Target, a HAD family hydrolase from Thermococci: MLIILDLDDTLCNTWEAIRIAAIRLIPTLLRLRKFRMFAYILTKRYRELEEIRELHILGFEEILDRIINKIYKNLENEEVQEIANLFDRTFFANLRLYPDVIPFLEKVREMGAKIVLVTDSSSSWQRRKLEVLGIKDYFDAIIVSGDTGHSKFEPYNFHLARKKFPREKKVYVIGDRDDTDMKGGKAIHATTILVKRATLKEGGQSMQIML

Starting minibinder: MVIIATKINGEIHLKIVEDPDGEEKLPPNAERLTAEEIFEYIKEYEKDYRVVHVEPLDDGRLVRYYLEPK

In silico complex, binder last:
Amino acid sequence: MLIILDLDDTLCNTWEAIRIAAIRLIPTLLRLRKFRMFAYILTKRYRELEEIRELHILGFEEILDRIINKIYKNLENEEVQEIANLFDRTFFANLRLYPDVIPFLEKVREMGAKIVLVTDSSSSWQRRKLEVLGIKDYFDAIIVSGDTGHSKFEPYNFHLARKKFPREKKVYVIGDRDDTDMKGGKAIHATTILVKRATLKEGGQSMQIML
Amino acid sequence: MVIIATKINGEIHLKIVEDPDGEEKLPPNAERLTAEEIFEYIKEYEKDYRVVHVEPLDDGRLVRYYLEPK
Repeated sequence: MLIILDLDDTLCNTWEAIRIAAIRLIPTLLRLRKFRMFAYILTKRYRELEEIRELHILGFEEILDRIINKIYKNLENEEVQEIANLFDRTFFANLRLYPDVIPFLEKVREMGAKIVLVTDSSSSWQRRKLEVLGIKDYFDAIIVSGDTGHSKFEPYNFHLARKKFPREKKVYVIGDRDDTDMKGGKAIHATTILVKRATLKEGGQSMQIML
Repeated sequence: MVIIATKINGEIHLKIVEDPDGEEKLPPNAERLTAEEIFEYIKEYEKDYRVVHVEPLDDGRLVRYYLEPK
């Protein structure tokens, strides 16, 4: 069988780690007198970026540069680096797997599954998440939009995953978005599994969430 | 066809939805099905049906299985 997995907010708490890292920037932004960026964090406007299709093939540094240029026209490179490095360090320090992920990966591996990651963003950022989370070796293939030039708004990367393992009769797509993962799964005639994870604030470290 | 899975006192209960447009009420003290448990029932239903879609609701305390004839 072939199992195609999303990463962010399916296997790990990416949104919560982003929120924690954004909040951690506040003392630095106040010290640097970046009050408009501080207000941008308080209003949670950085969440709007997930709906912008062009950003789904970009890495963290490119997205940060767009946020900075949207708010400030001529921010100094040293200040950009300080903000980026603090965000990056805080993000990865707080990135965690959901508790049912390892048991699931172990189970389907024991069943002889081929496990493929299909994920958006840059190759370097997504692969670093896999290293930090300790799950890289579960995947028989890793397909990233930053490598292929195609986001999950297109079926391309799902077809690529299917083509890599053409002998698998049963195909499953597990992800958190109707407009990407579920559509991509339908395009390859997979069983689709829609997973909605709770945030950390809804009941502690993790709301016991299915895939 | 739609089947609802719920977990109560460690036991998984399965119900065929008679009215696909009807709302299912969450049982008292419903527990979360794990990812492994949800997948086990996918494999079970695949014996006799095509499993088209699966939707865990309320943090997996109610799971909908969308089944079609083979």

All structures and binding effects below were computed and would need to be confirmed by experiment.

## Glu36 to Leu

Glu36, in the binder's first helix, lay against target Lys107 and was changed to Leu. Predicted target engagement improved relative to the starting design, and this variant became the baseline. Leu36 kept the contact, although binder Glu40 lost its salt bridge to Lys107. A nonpolar side chain may have better suited the hydrocarbon stem of that lysine.

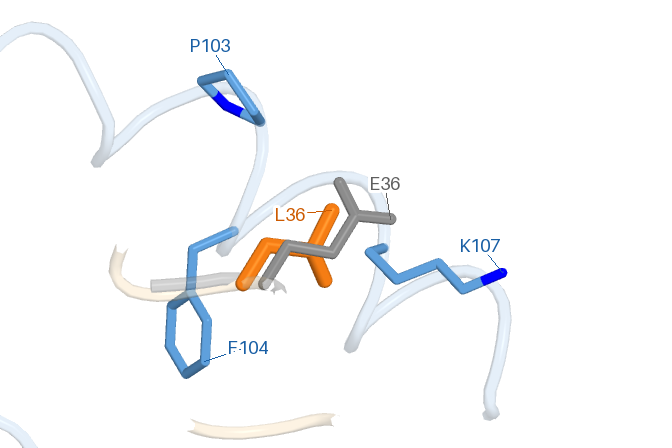
Glu36 to Leu, with the old side chain in gray, the new one in orange, and target Pro103, Phe104 and Lys107 in blue. Throughout, dashed lines are the polar contacts of just the one model drawn; the discussion ignores those that don't recur across predictions.

## His53 to Ser

His53, in the binder's third strand, touched target Thr192 and hydrogen-bonded to its side chain and backbone. When Ser was introduced, the predicted complex was weaker, and His53 was retained. Ser53 hardly reached Thr192, and binder Val52 lost a hydrogen bond to the same residue. Serine was probably too short to cover this part of the target strand.

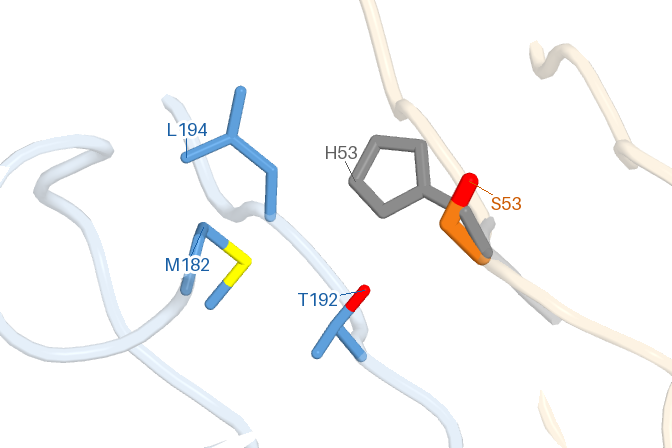
His53 to Ser, beside target Met182, Thr192 and Leu194.

## Lys43 to Glu

Binder helix residue Lys43, which contacted target Met111 and hydrogen-bonded to Tyr172, was replaced by Glu. Owing to this substitution, the modeled complex weakened greatly, and the baseline stood. Glu43 bonded to Tyr172 and formed a salt bridge with target Lys170, but the Met111 contact disappeared and binder Glu46 lost its hold on Tyr172. Repulsion between the nearby glutamates may have outweighed the new salt bridge.

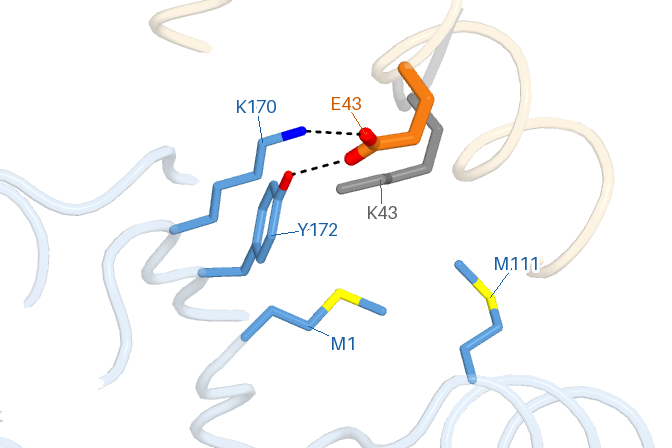
Lys43 to Glu, with target Met111, Lys170 and Tyr172.

## Glu46 to Thr

Glu46, further along the binder helix, rested against target Lys170 and Tyr172 and hydrogen-bonded to the tyrosine. When Thr was modeled there, the complex was strongly destabilized, and the variant was set aside. The binder could not be placed reliably, so its new contacts were unknown. Threonine's shorter reach, lack of charge and lower helix propensity could each have contributed.

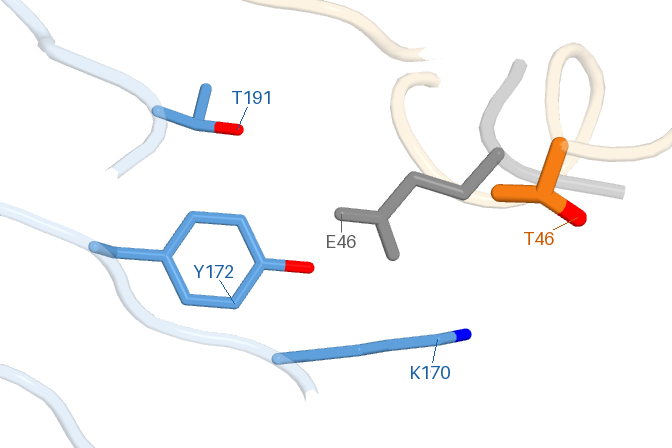
Glu46 to Thr, near target Lys170, Tyr172 and Thr191.

## Val54 to Leu

Binder strand residue Val54, which made backbone hydrogen bonds with target Thr192 and Leu194 and touched Ile193, was changed to Leu. Predicted engagement fell far below the baseline, so Val54 stayed. No dependable binding arrangement emerged. The paired strands may have needed a compact, beta-branched side chain here, with little room for leucine.

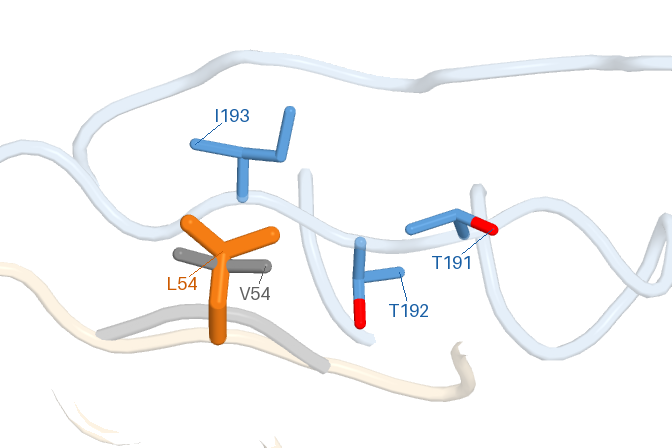
Val54 to Leu, alongside target Thr191, Thr192 and Ile193.

## Leu36 to Lys

Binder Leu36, carried forward from the first variant, leaned on target Lys107. With Lys in its place, the predicted complex was much weaker, and leucine was kept. Lys36 still touched Lys107, so the contacts alone did not explain the loss. Repulsion between adjacent positive charges was a plausible cause.

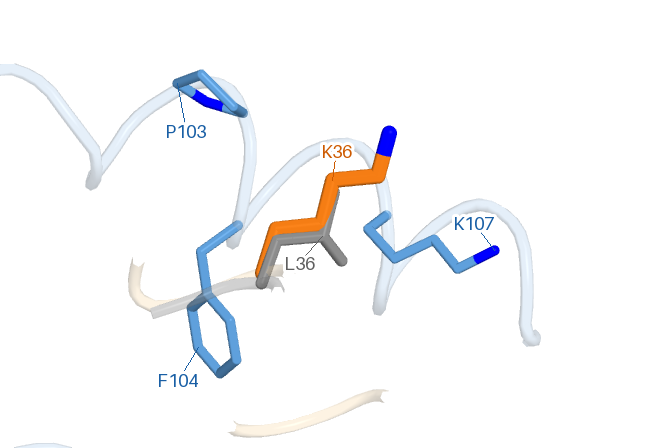
Leu36 to Lys, with target Pro103, Phe104 and Lys107.

## Ala35 to Leu

Ala35, in the binder helix, touched target Asp100 and Phe104, with a backbone hydrogen bond to Asp100. On substitution with Leu, the modeled complex strengthened markedly, giving a new baseline. Leu35 kept the hydrogen bond and the Phe104 contact and also reached target Ile174, suggesting that it filled hydrophobic space that alanine had left empty. Elsewhere, binder Thr34 and Pro56 gained contacts with target Asp100 and Lys196, respectively, while binder Glu46 no longer rested against target Tyr172.

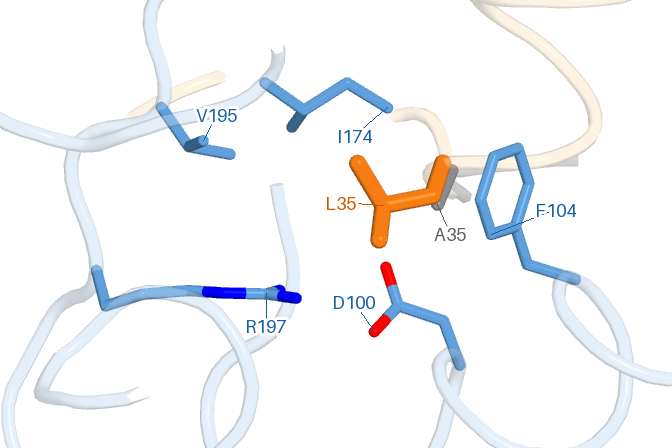
Ala35 to Leu, among target Asp100, Phe104 and Ile174.

## Phe39 to Ala

Phe39 projected from the binder helix into a patch formed by target Met1, Ile3, Phe104, Val108 and Tyr172. When Ala was modeled, the complex was severely destabilized, and the baseline stood. Ala39 only grazed Phe104, and binder Lys43 lost its hydrogen bond to Tyr172, although binder Glu46 settled back against that tyrosine. Removing the ring probably left the hydrophobic patch largely unfilled.

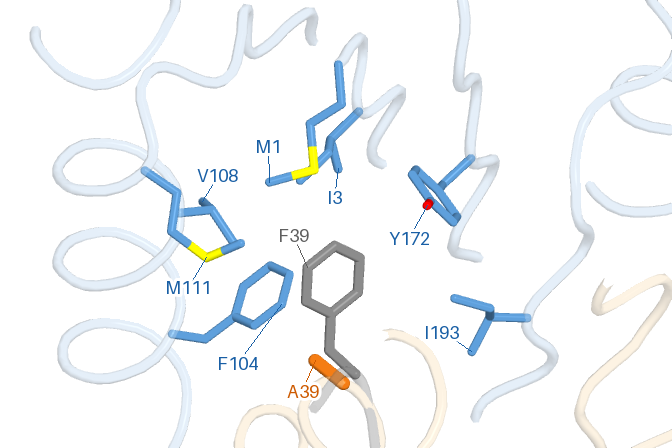
Phe39 to Ala, facing target Met1, Ile3, Phe104, Val108 and Tyr172.

## Phe39 to Leu

Binder Phe39, spanning the same patch, was next changed to Leu. Predicted engagement was comparable to the baseline, which was retained. Leu39 touched target Phe104 and Tyr172 but not the rest of the patch. Binder Ile42 gained contact with target Thr191, and binder Leu36 lost a contact it had acquired with Phe104. A sizable aliphatic group apparently could stand in for the ring.

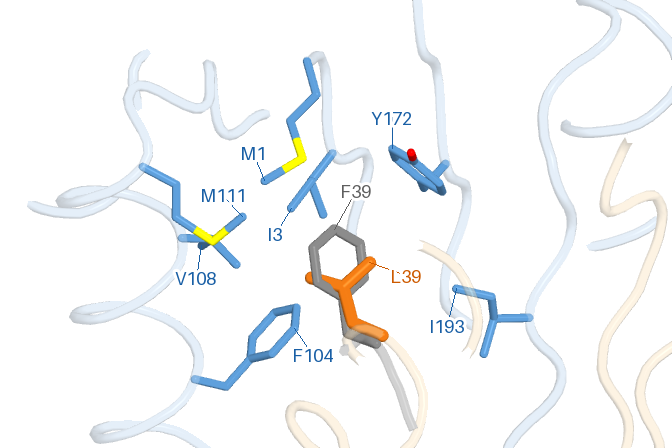
Phe39 to Leu, with target Ile3, Phe104, Val108 and Tyr172.

## Leu35 to Met

Binder Leu35, which touched target Phe104 and Ile174 and bonded through its backbone to Asp100, was replaced by Met. The predicted complex was essentially no different in strength, and Leu35 remained. Met35 preserved those interactions and extended to target Leu11 and Arg197. Binder Phe39 gained contact with target Met111, while binder Leu36 lost contact with Phe104. Leucine may already have supplied most of the benefit of filling this space.

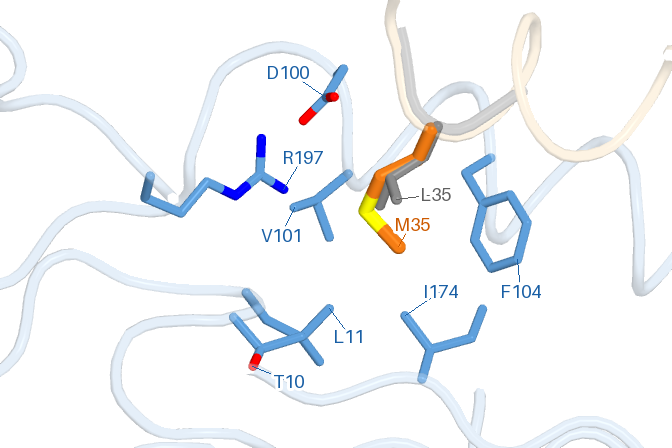
Leu35 to Met, among target Leu11, Asp100, Phe104, Ile174 and Arg197.

## Pro56 to Ala

Pro56, in the binder's third strand, lay against target Leu194, Lys196 and Leu211. Owing to its replacement by Ala, the modeled complex strengthened, and the substitution was carried forward. Ala56 formed backbone hydrogen bonds with target Leu194 and Lys196 and touched Val195. Binder Asp59 gained a backbone bond to Lys196 and contact with target Arg197. Proline lacks a backbone amide hydrogen, so supplying one probably let the strand pairing extend.

Along the binder helix, Glu46 again rested on target Tyr172, whereas Leu36 and Lys43 lost contact with target Phe104 and Met111, respectively.

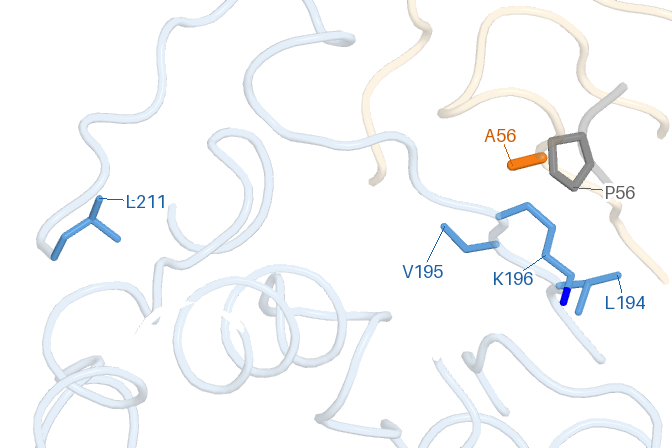
Pro56 to Ala, alongside target Leu194, Val195, Lys196 and Leu211.

## His53 to Lys

Binder His53 now touched target Met182 as well as its hydrogen-bonding partner Thr192. When Lys was modeled, the stability of the complex was largely unaffected, and the baseline was kept. Lys53 lay against Thr192 without the hydrogen bonds, and binder Ile42 lost contact with target Tyr172. Together with the serine variant, this suggested that covering Thr192 mattered more than side-chain bonding to it.

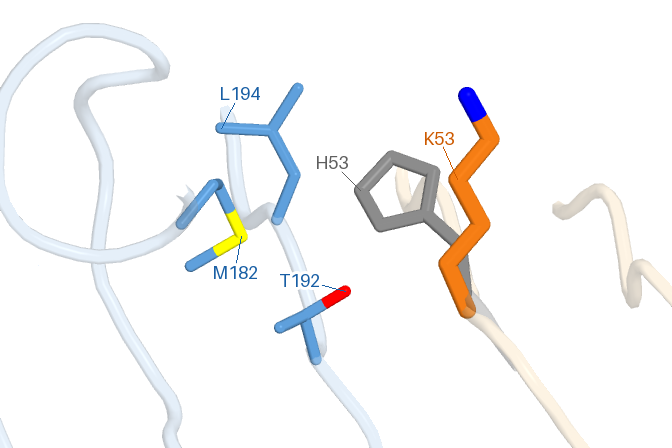
His53 to Lys, beside target Met182, Thr192 and Leu194.

## Phe39 to Met

Binder Phe39, still contacting target Met1, Ile3, Phe104, Val108 and Tyr172, was changed to Met. Computed engagement was similar to the baseline, and Phe39 stayed. Like leucine, Met39 retained Phe104 and Tyr172, while binder Glu46 gained contact with target Lys170. Enough nonpolar bulk to bridge those aromatic residues appeared to be the main requirement.

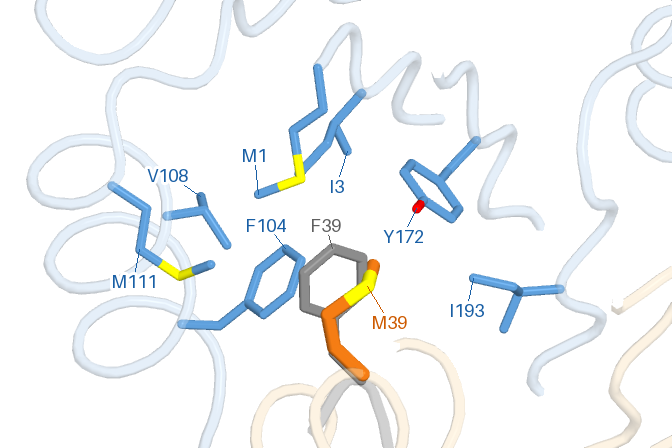
Phe39 to Met, facing target Ile3, Phe104, Val108 and Tyr172.

## Arg32 to Lys

Arg32, in a binder loop, touched target Gly203 and hydrogen-bonded to the backbone of Glu202 and Gly203. When Lys was introduced, the predicted complex was about as tight as before, leaving the baseline in place. Lys32 made no persistent target contact, and binder Asp59 lost a hydrogen bond to the backbone of target Ala198. These loop interactions seemed to contribute little.

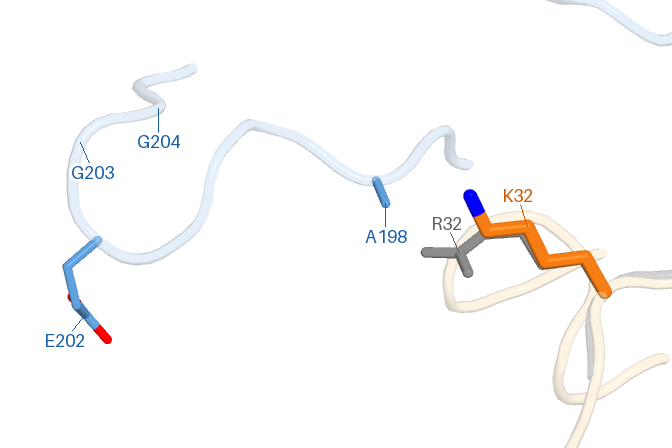
Arg32 to Lys, near target Ala198, Glu202 and Gly203.

## Arg32 to Pro

Binder Arg32, with the same bonds to target Glu202 and Gly203, was then changed to Pro. The modeled complex stayed about as stable as before, and arginine was retained. Pro32 had no lasting target contact, the bond from binder Asp59 to target Ala198 was again lost, and binder Ile42 parted from target Tyr172. Neither charge nor hydrogen bonding appeared necessary at this position.

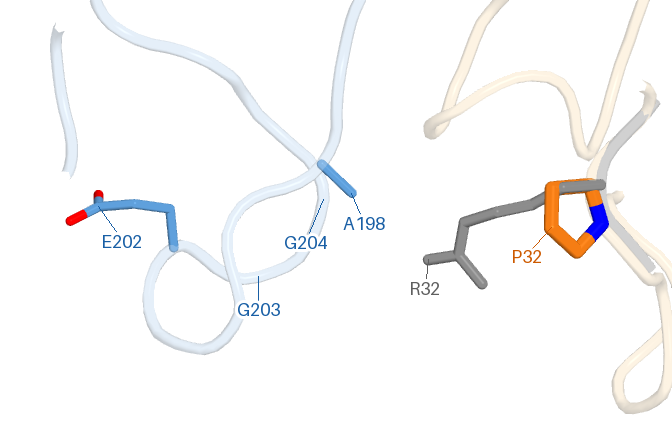
Arg32 to Pro, near target Ala198, Glu202 and Gly203.

## Val52 to Lys

Val52, in the binder's third strand, hydrogen-bonded to target Thr192 through its backbone. Modeling Lys there left stability essentially unaffected, and the baseline stood. Lys52 kept the pairing with the Thr192 backbone, though not the additional bond to that residue. The side chain probably pointed away from the target, which would explain the tolerance.

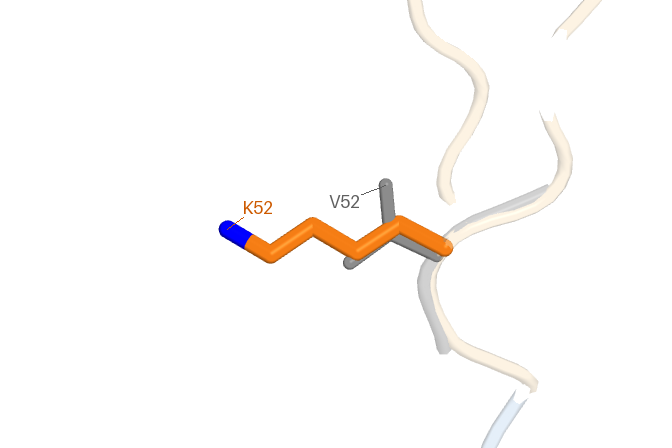
Val52 to Lys, with no target residue close enough to be drawn.

## Design and target preferences

The best design combined Ala35 to Leu, Glu36 to Leu and Pro56 to Ala. It was predicted to bind far better than the start, with a confidently modeled interface.

Final sequence: MVIIATKINGEIHLKIVEDPDGEEKLPPNAERLTLLEIFEYIKEYEKDYRVVHVEALDDGRLVRYYLEPK

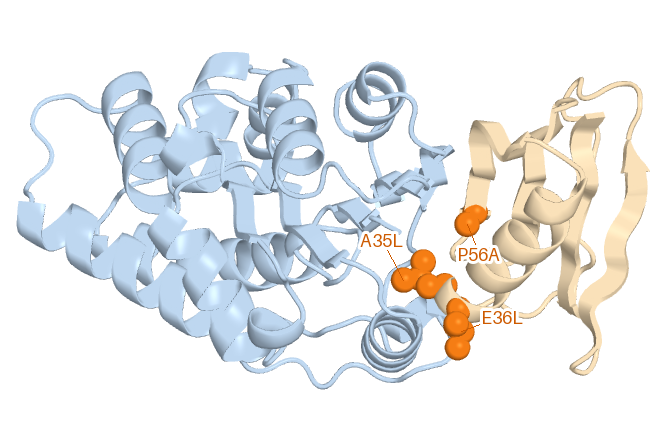
The final complex, with the target in pale blue, the binder in pale orange, and the substituted side chains Leu35, Leu36 and Ala56 as orange spheres.

The predictions favored a binder that covered the target's hydrophobic surface with a helix and paired with its strand. On the binder helix, they favored Leu or Met at position 35, reaching target Phe104 and Ile174; Leu at 36, against target Lys107; and Phe, Leu or Met at 39, bridging target Phe104 and Tyr172. Binder Lys43 and Glu46 supplied long polar side chains that bonded to Tyr172.

Along target residues 191 to 196, the predictions favored continuous backbone pairing, with His or Lys at binder position 53, compact Val at 54 and Ala rather than Pro at 56. Binder positions 32 and 52 tolerated the substitutions tried. The choices to avoid in the binder, as modeled, were small side chains at 35, 39 and 53, Lys at 36, Glu at 43, Thr at 46 and Leu at 54.